The target is a bacterial ferrous iron transporter FeoA-like domain-containing protein.

Target sequence: MHNREDIIPLAELRAGQKARVIYTSVYGRGLLQHLADMGISEGSEIEVIAPGRPGPFLIEIKNTSLAIGQGIANKIMVDQKV

Starting nanobody, numbered sequentially along the chain: QVQLQESGGGLVQAGGSLRLSCAASGSIPSKIIEGWYRQAPGKQRELVAHSPSGGKTEYADSVKGRFTISRDNAKNTVYLQMNSLKPEDTAVYYCNADVILADDLAIAYWGQGTQVTVSS

The two are predicted to dock like this:
Amino acid sequence: MHNREDIIPLAELRAGQKARVIYTSVYGRGLLQHLADMGISEGSEIEVIAPGRPGPFLIEIKNTSLAIGQGIANKIMVDQKV
Amino acid sequence: QVQLQESGGGLVQAGGSLRLSCAASGSIPSKIIEGWYRQAPGKQRELVAHSPSGGKTEYADSVKGRFTISRDNAKNTVYLQMNSLKPEDTAVYYCNADVILADDLAIAYWGQGTQVTVSS
Repeated sequence: MHNREDIIPLAELRAGQKARVIYTSVYGRGLLQHLADMGISEGSEIEVIAPGRPGPFLIEIKNTSLAIGQGIANKIMVDQKV
Repeated sequence: QVQLQESGGGLVQAGGSLRLSCAASGSIPSKIIEGWYRQAPGKQRELVAHSPSGGKTEYADSVKGRFTISRDNAKNTVYLQMNSLKPEDTAVYYCNADVILADDLAIAYWGQGTQVTVSS
């Protein structure tokens, strides 16, 4: 799963698209823990609500809506074949 | 935690005005970003206006100069004044509050939405 050629940054998805988290390249134990606590971990399914520009990157994961920065969205790597 | 209730939507003629209200209740943290989004049928949800605490208010280009976001802190209520309405403004309008957890990470809370319909 981790070496498939169709793994792309979450930030490249458009509204309504769904994807599964493959890995993250986020630095910092605090931020990693926040993401995991919100359900962003390997295998999690994410739906994009709005890709931002303007505004934050909006996603839904499980029953939680999150607003994340574009930098974070670029570091969450997903497979959209879910 | 944060509960949001919109009101003030309805049917209005083009050129008219509406004022949307969003009352916030529950455990309201001091570090939030409040705003309004809208979604028309078949379109993606888009930012209309947001007002970060201690930051600069931003508007979508399509509404700039016509819409104004404001806040009554005593009532924990955010408003969207919509003037010079156009049929293109027809959408469900959602109140939004982003509760800041960390740099560039927030939990987004939403109201249930209020329909605005602008007839020509």

All structures and outcomes here were computed, and none was confirmed by experiment.

The first trial evaluated p.Asp104Thr in the binder's CDR3 loop. Asp104 lay against target Gly69 and Ile72, sharing a backbone hydrogen bond with Gly69. This binder was predicted to bind far more weakly than the starting design. It had no reliable bound position, perhaps because threonine branches close to the backbone and crowded the bond.

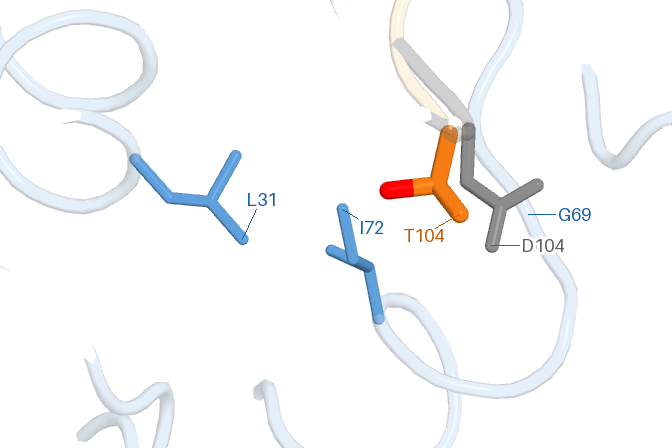
Close-up of p.Asp104Thr, with the old side chain gray, the new one orange, and target Leu31, Gly69 and Ile72 blue. Dashes in these pictures mark polar contacts in a single prediction; only those that persist from model to model count as bonds in the text.

The mutation p.Leu105Trp replaced a CDR3 leucine resting on His34 and Leu35 of a target helix. The variant bound far worse, according to the prediction. It could not be placed with confidence, suggesting that the indole was too bulky there.

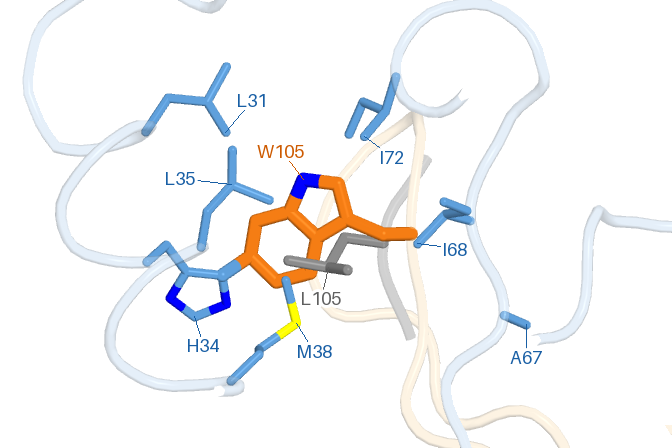
The p.Leu105Trp site with target His34, Leu35 and Met38.

Next, p.Asp104Glu lengthened the acidic side chain beside target Gly69 and Ile72. Modeling suggested that the binder roughly retained its affinity, and the mutation was not kept. Glu104 preserved the old contacts and added hydrogen bonds to the backbone of target Gly71 and Ile72, while the backbone of binder Leu101 bonded to target His34. The cost of ordering a longer side chain may have offset these gains.

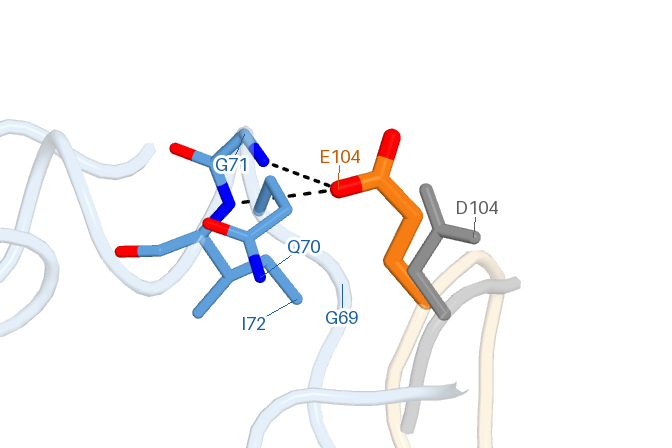
The p.Asp104Glu site with target Gly69, Gly71 and Ile72.

The pair p.Leu101Val + p.Ala108Gly shortened CDR3 residues that touched target Met38 and Ser65, respectively. With the starting design as the baseline, it lowered predicted affinity. Val101 only grazed target His34 and Met38, and Gly108 kept its backbone bond to Ser65 but lost the packing. New contacts from binder Glu58, Asp98 and Trp110 apparently did not repay the lost nonpolar surface.

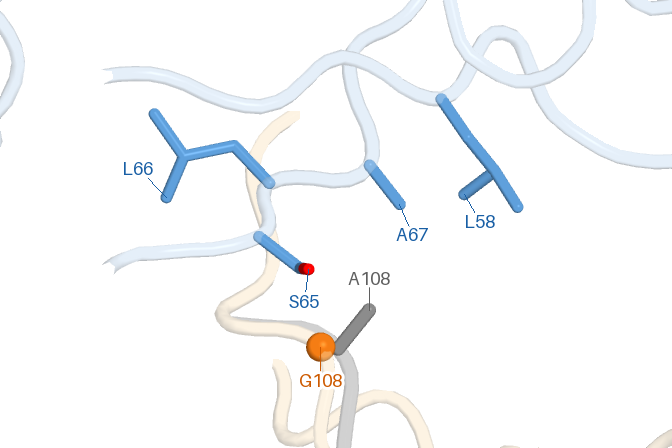
Close-up of p.Ala108Gly with target Leu58, Ser65 and Ala67.

In p.Leu101Trp + p.Asp103Ser + p.Asp104Trp + p.Ile107Leu, the outgoing Leu101 and Ile107 had covered target Met38, Asp103 had brushed Ile72, and Asp104 had met Gly69 and Ile72. Taking on all four meant a large predicted loss of binding. No dependable complex emerged, and the tryptophans' bulk was only one possible cause.

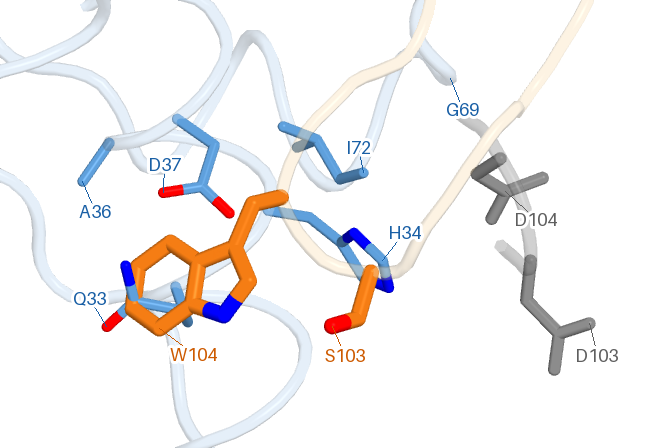
The p.Asp104Trp and p.Asp103Ser sites, overlaid on the earlier pose, with target His34, Gly69 and Ile72.

The next trial evaluated p.Ile33Glu, at a CDR1 position with no consistent target contact. This binder was predicted to bind more strongly and became the best design so far. Glu33 made no lasting contact either, but in CDR2, His50 now met target Gly55, while Glu58 lay against target Pro54 and hydrogen-bonded to the Gly55 backbone. The benefit was probably indirect, through better seating of CDR2 on this target loop.

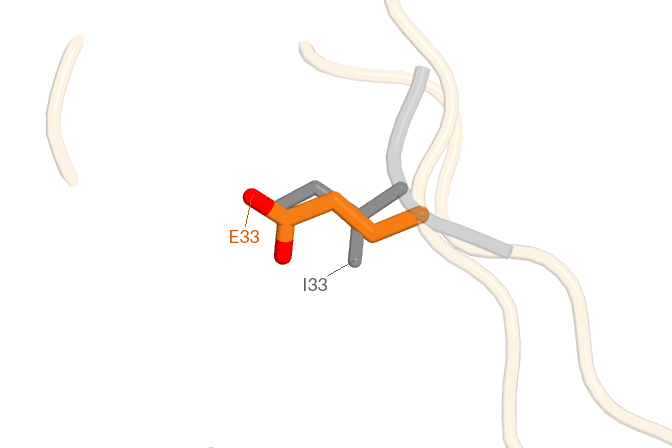
Close-up of p.Ile33Glu, with no target residue near enough to draw.

With Glu33 carried forward, p.Ser30Asn changed another CDR1 residue lacking a steady contact. The variant was expected to bind far worse. Its placement was uncertain, and the contacts offered no explanation.

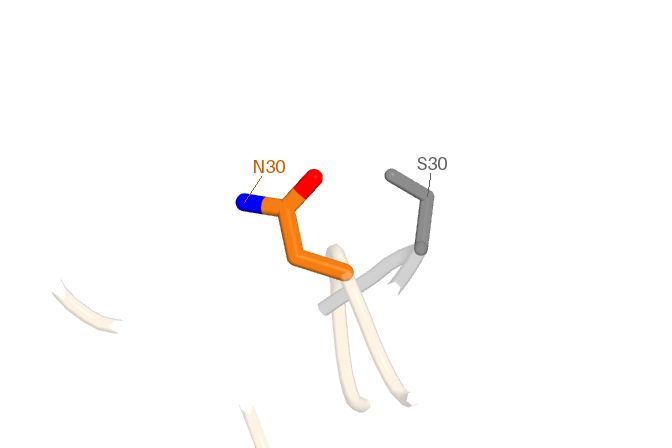
The p.Ser30Asn site, overlaid on the earlier pose, with no target residue in range.

The set p.Leu101Lys + p.Asp103Ser + p.Leu105Tyr + p.Ile107Phe altered both residues on target Met38, the aspartate skimming Ile72 and the leucine on His34. Modeling suggested that the binder lost much of its affinity. No credible pose remained. A charge and larger rings may have fitted poorly against a helix previously covered by aliphatic side chains.

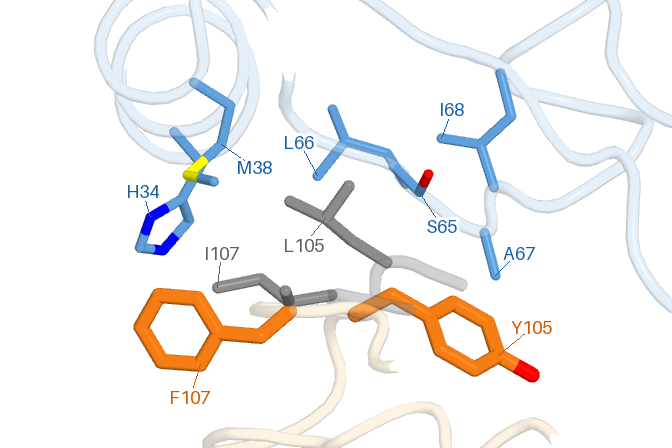
The p.Leu105Tyr and p.Ile107Phe sites, overlaid on the earlier pose, with target His34 and Met38.

In p.Glu58Asn + p.Asp104Ile, the glutamate had held target Pro54 and Gly55, and the aspartate target Gly69 and Ile72. Relative to the best design so far, the pair sharply lowered predicted affinity. The binding mode was unresolved, and either asparagine's shorter reach or isoleucine's branching could have been responsible.

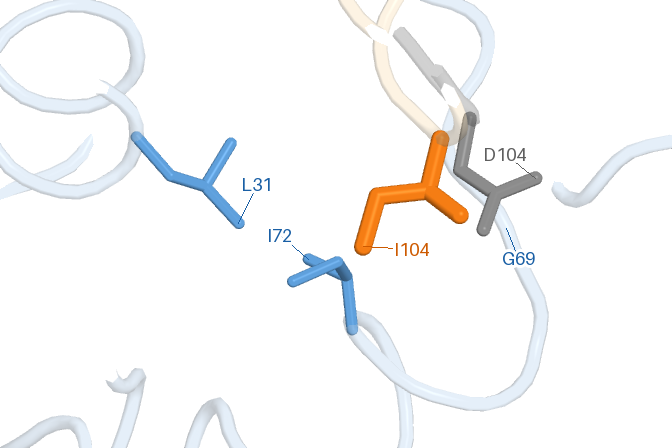
Close-up of p.Asp104Ile with target Leu31, Gly69 and Ile72.

The pair p.His50Leu + p.Leu105Ile replaced the histidine against target Gly55 and Pro56 and the leucine against target His34. Were the binder to adopt both, the predicted result would be a severe loss of binding. The model found no convincing arrangement. Both sites may depend on side-chain shape, though their effects were not separated.

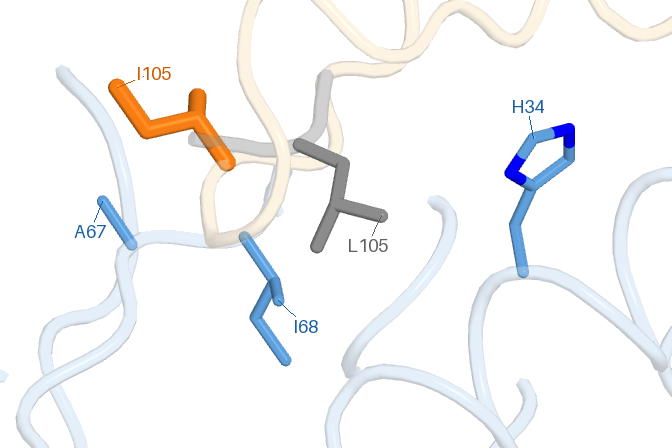
Close-up of p.Leu105Ile with target His34, Ala67 and Ile68.

Another trial evaluated p.Leu101His + p.Asp103Ile + p.Leu105Ile + p.Ala106Arg. In order, the old residues touched target Met38, grazed Ile72, touched His34 and paired backbones with Ala67. This binder was computed to bind far more weakly than the best design so far. It had no trustworthy pose. Isoleucine at 105 was again a suspect, but again was not tested alone.

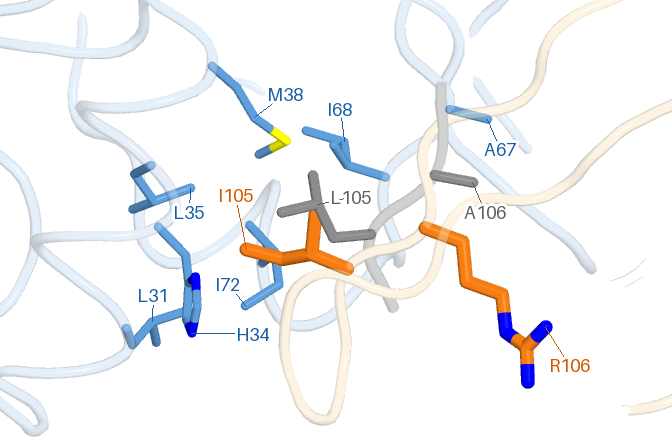
The p.Leu105Ile and p.Ala106Arg sites with target His34, Met38 and Ala67.

The single mutation p.His50Lys removed the ring lying on target Gly55 and Pro56. The variant probably bound worse, going by the model. Lys50 made no sustained contact, suggesting that a flexible, charged chain could not cover this loop as a flat ring did.

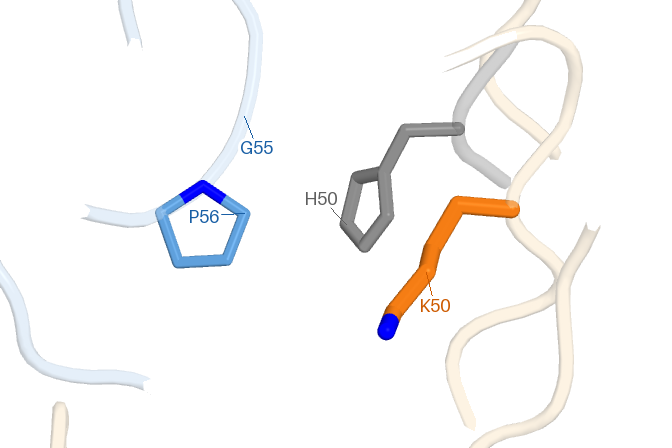
Close-up of p.His50Lys with target Gly55 and Pro56.

Then p.Asp104Leu exchanged the aspartate at target Gly69 and Ile72 for a nonpolar residue of similar shape. Modeling indicated a steep drop in affinity. Leu104 kept the same backbone bond and packing partners, so the contacts did not explain it. Possibly a hydrophobic group was ill suited to the exposed target backbone nearby.

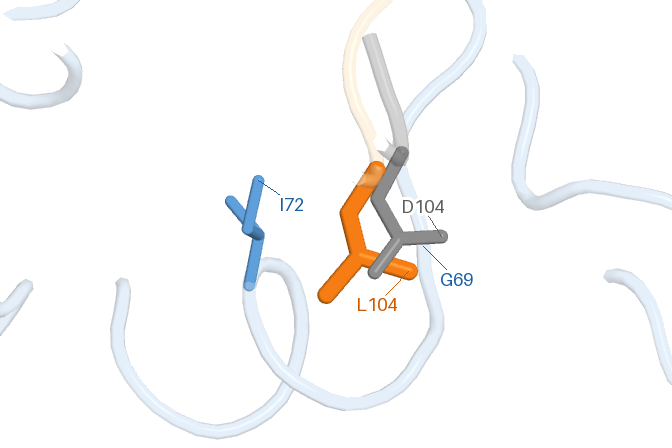
Close-up of p.Asp104Leu with target Gly69 and Ile72.

The pair p.Asp104Gly + p.Ala108Val removed the side chain at target Gly69 and Ile72 and enlarged the one on target Ser65. Against the best design so far, it raised predicted affinity, and both mutations were carried forward. Both backbone bonds survived. Gly104 gave up its packing, while Val108 spread across target Ser65, Leu66 and Ala67. Fuller coverage of that strand, extra backbone freedom at 104, or both may have helped.

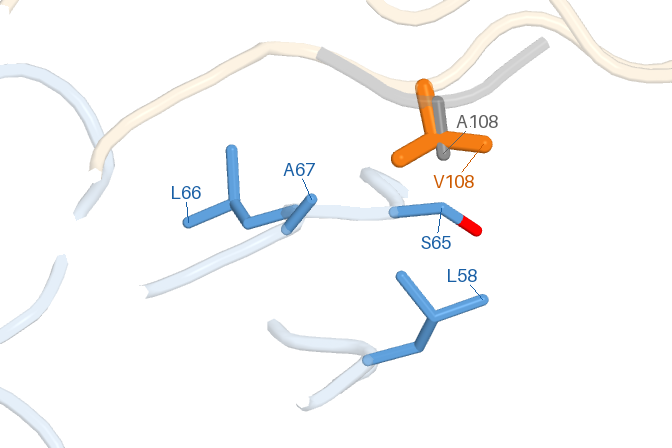
Close-up of p.Ala108Val with target Ser65, Leu66 and Ala67.

In p.His50Asp + p.Glu58Asp + p.Tyr59Lys + p.Ile107Phe, the first three positions had faced the target's Pro54 to Pro56 loop, Tyr59 only lightly, and Ile107 had rested on target Met38. Adopting the set would, by prediction, greatly weaken binding. No clear pose was found, plausibly because the loop and helix contacts were disturbed together.

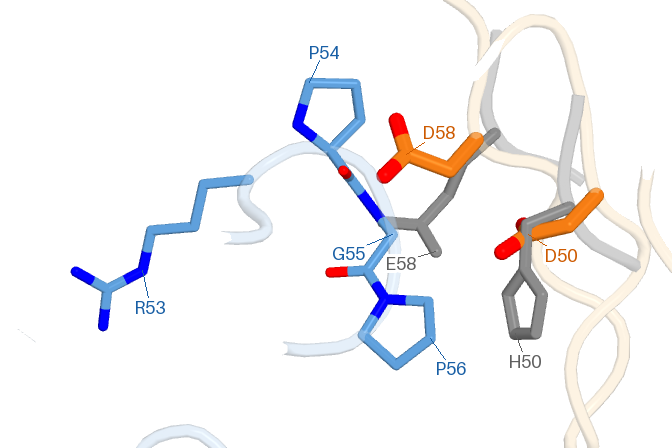
The p.His50Asp and p.Glu58Asp sites, overlaid on the earlier pose, with target Pro54, Gly55 and Pro56.

The following trial evaluated p.Asp98Asn + p.Leu105Phe. Binder Asp98 skimmed target Pro56 and Ala67, and Leu105 now sat against target Leu31, His34 and Leu35. This binder was predicted to bind more weakly than the best design so far. Asn98 stayed peripheral, while Phe105 kept target Leu31 and Leu35 but traded His34 for Ile68 and Ile72. The ring may have fitted less well, although the lost charge at 98 could also have mattered.

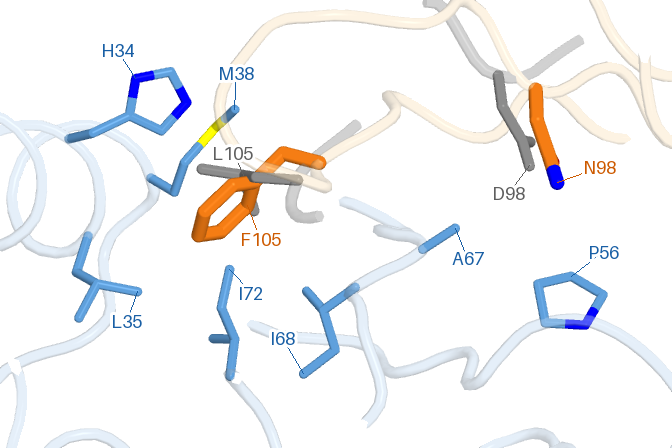
The p.Leu105Phe and p.Asp98Asn sites with target His34, Pro56, Ile68 and Ile72.

The set p.Asp98Glu + p.Leu101Gln + p.Gly104Val + p.Val108Arg changed that same peripheral aspartate and the residues meeting target Met38, Gly69 and the Ser65 to Ala67 strand. The variant bound far worse in the model. It could not be positioned reliably. Polar groups at two nonpolar positions and branching at 104 were all plausible causes.

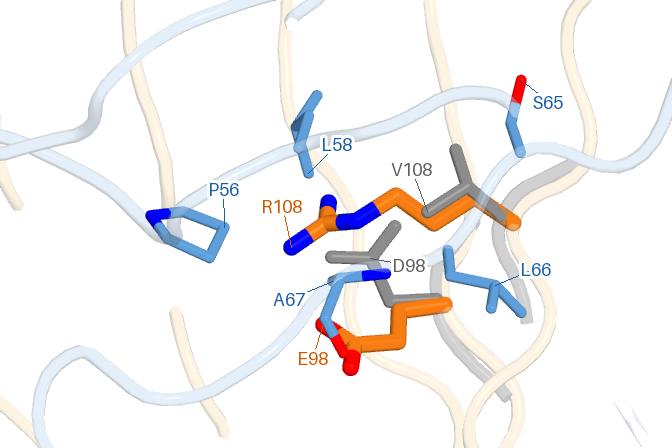
The p.Val108Arg and p.Asp98Glu sites, overlaid on the earlier pose, with target Pro56, Ser65 and Ala67.

Before p.Lys56Arg + p.Asp98Val + p.Ala102Val + p.Ala106Ser, binder Lys56 had no regular contact, Asp98 brushed target Pro56 and Ala67, Ala102 grazed target His34, and Ala106 paired backbones with target Ala67. Taking on the four improved predicted binding, giving a new best design so far. Val102 now pressed on target His34 and Ser106 kept the backbone bond. Arg56 remained unengaged, Val98 stayed marginal, and Leu105 lost its contact with target Leu31. The added helix packing may have helped, but no mutation was isolated.

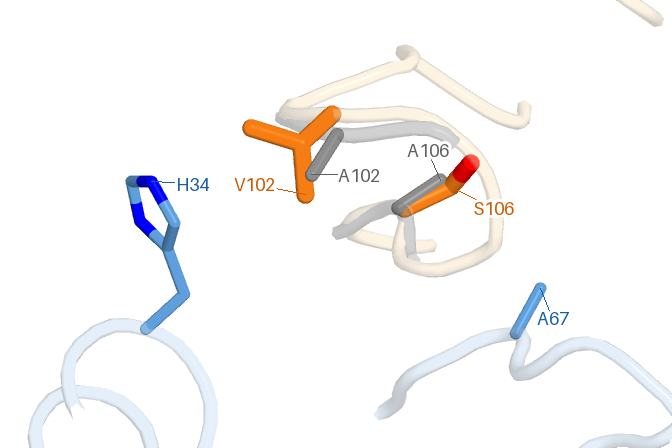
The p.Ala106Ser and p.Ala102Val sites with target His34 and Ala67.

On that background, p.Asp103Arg reversed the charge of a residue in glancing contact with target Ile72. Modeling suggested that affinity stayed about the same, and the mutation was not kept. Arg103 touched Ile72 just as lightly, so the side chain probably faced mostly solvent.

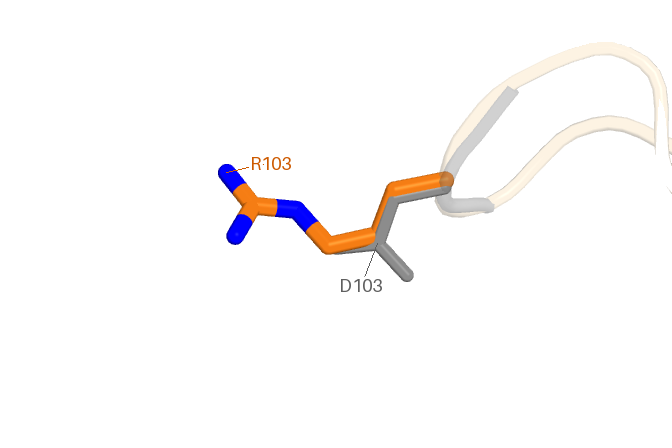
Close-up of p.Asp103Arg, with no target residue close enough to show.

The best design overall carried p.Ile33Glu + p.Lys56Arg + p.Asp98Val + p.Ala102Val + p.Asp104Gly + p.Ala106Ser + p.Ala108Val. It was predicted to bind far better than the starting design, with a confidently modeled interface.

Final sequence: QVQLQESGGGLVQAGGSLRLSCAASGSIPSKIEEGWYRQAPGKQRELVAHSPSGGRTEYADSVKGRFTISRDNAKNTVYLQMNSLKPEDTAVYYCNAVVILVDGLSIVYWGQGTQVTVSS

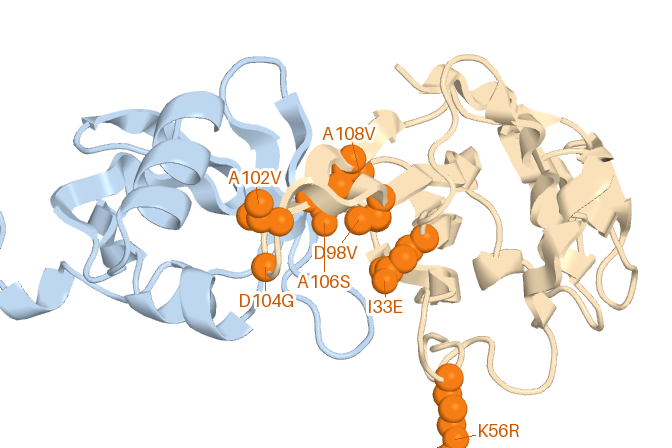
The final complex, with the target pale blue, the binder pale orange and the mutated side chains as orange spheres.

The predictions favored a CDR3 whose backbone at 104, 106 and 108 hydrogen-bonded to target Gly69, Ala67 and Ser65, with aliphatic side chains covering the neighboring helix: binder Leu101 and Ile107 on Met38, Val102 on His34, and Leu105 on His34 and Leu35. Position 104 accepted an acidic residue, or glycine together with valine at 108, and position 106 accepted small alanine or serine. On the target's Pro54 to Pro56 loop, the predictions favored the ring of binder His50 and the reach of Glu58, apparently helped indirectly by Glu33. The framework supplied further contacts that were never varied: Tyr37 and Trp110 on target Leu58, Leu47 on target Pro54, and Gln44 on target Ala15 and Gly16.

The predictions argued against threonine or leucine at binder position 104, tryptophan at 105, lysine at 50 and asparagine at 30. Other replacements for Leu105, and those for Glu58, Leu101 and Ile107, fared poorly too, but only in combinations, which left their individual costs uncertain.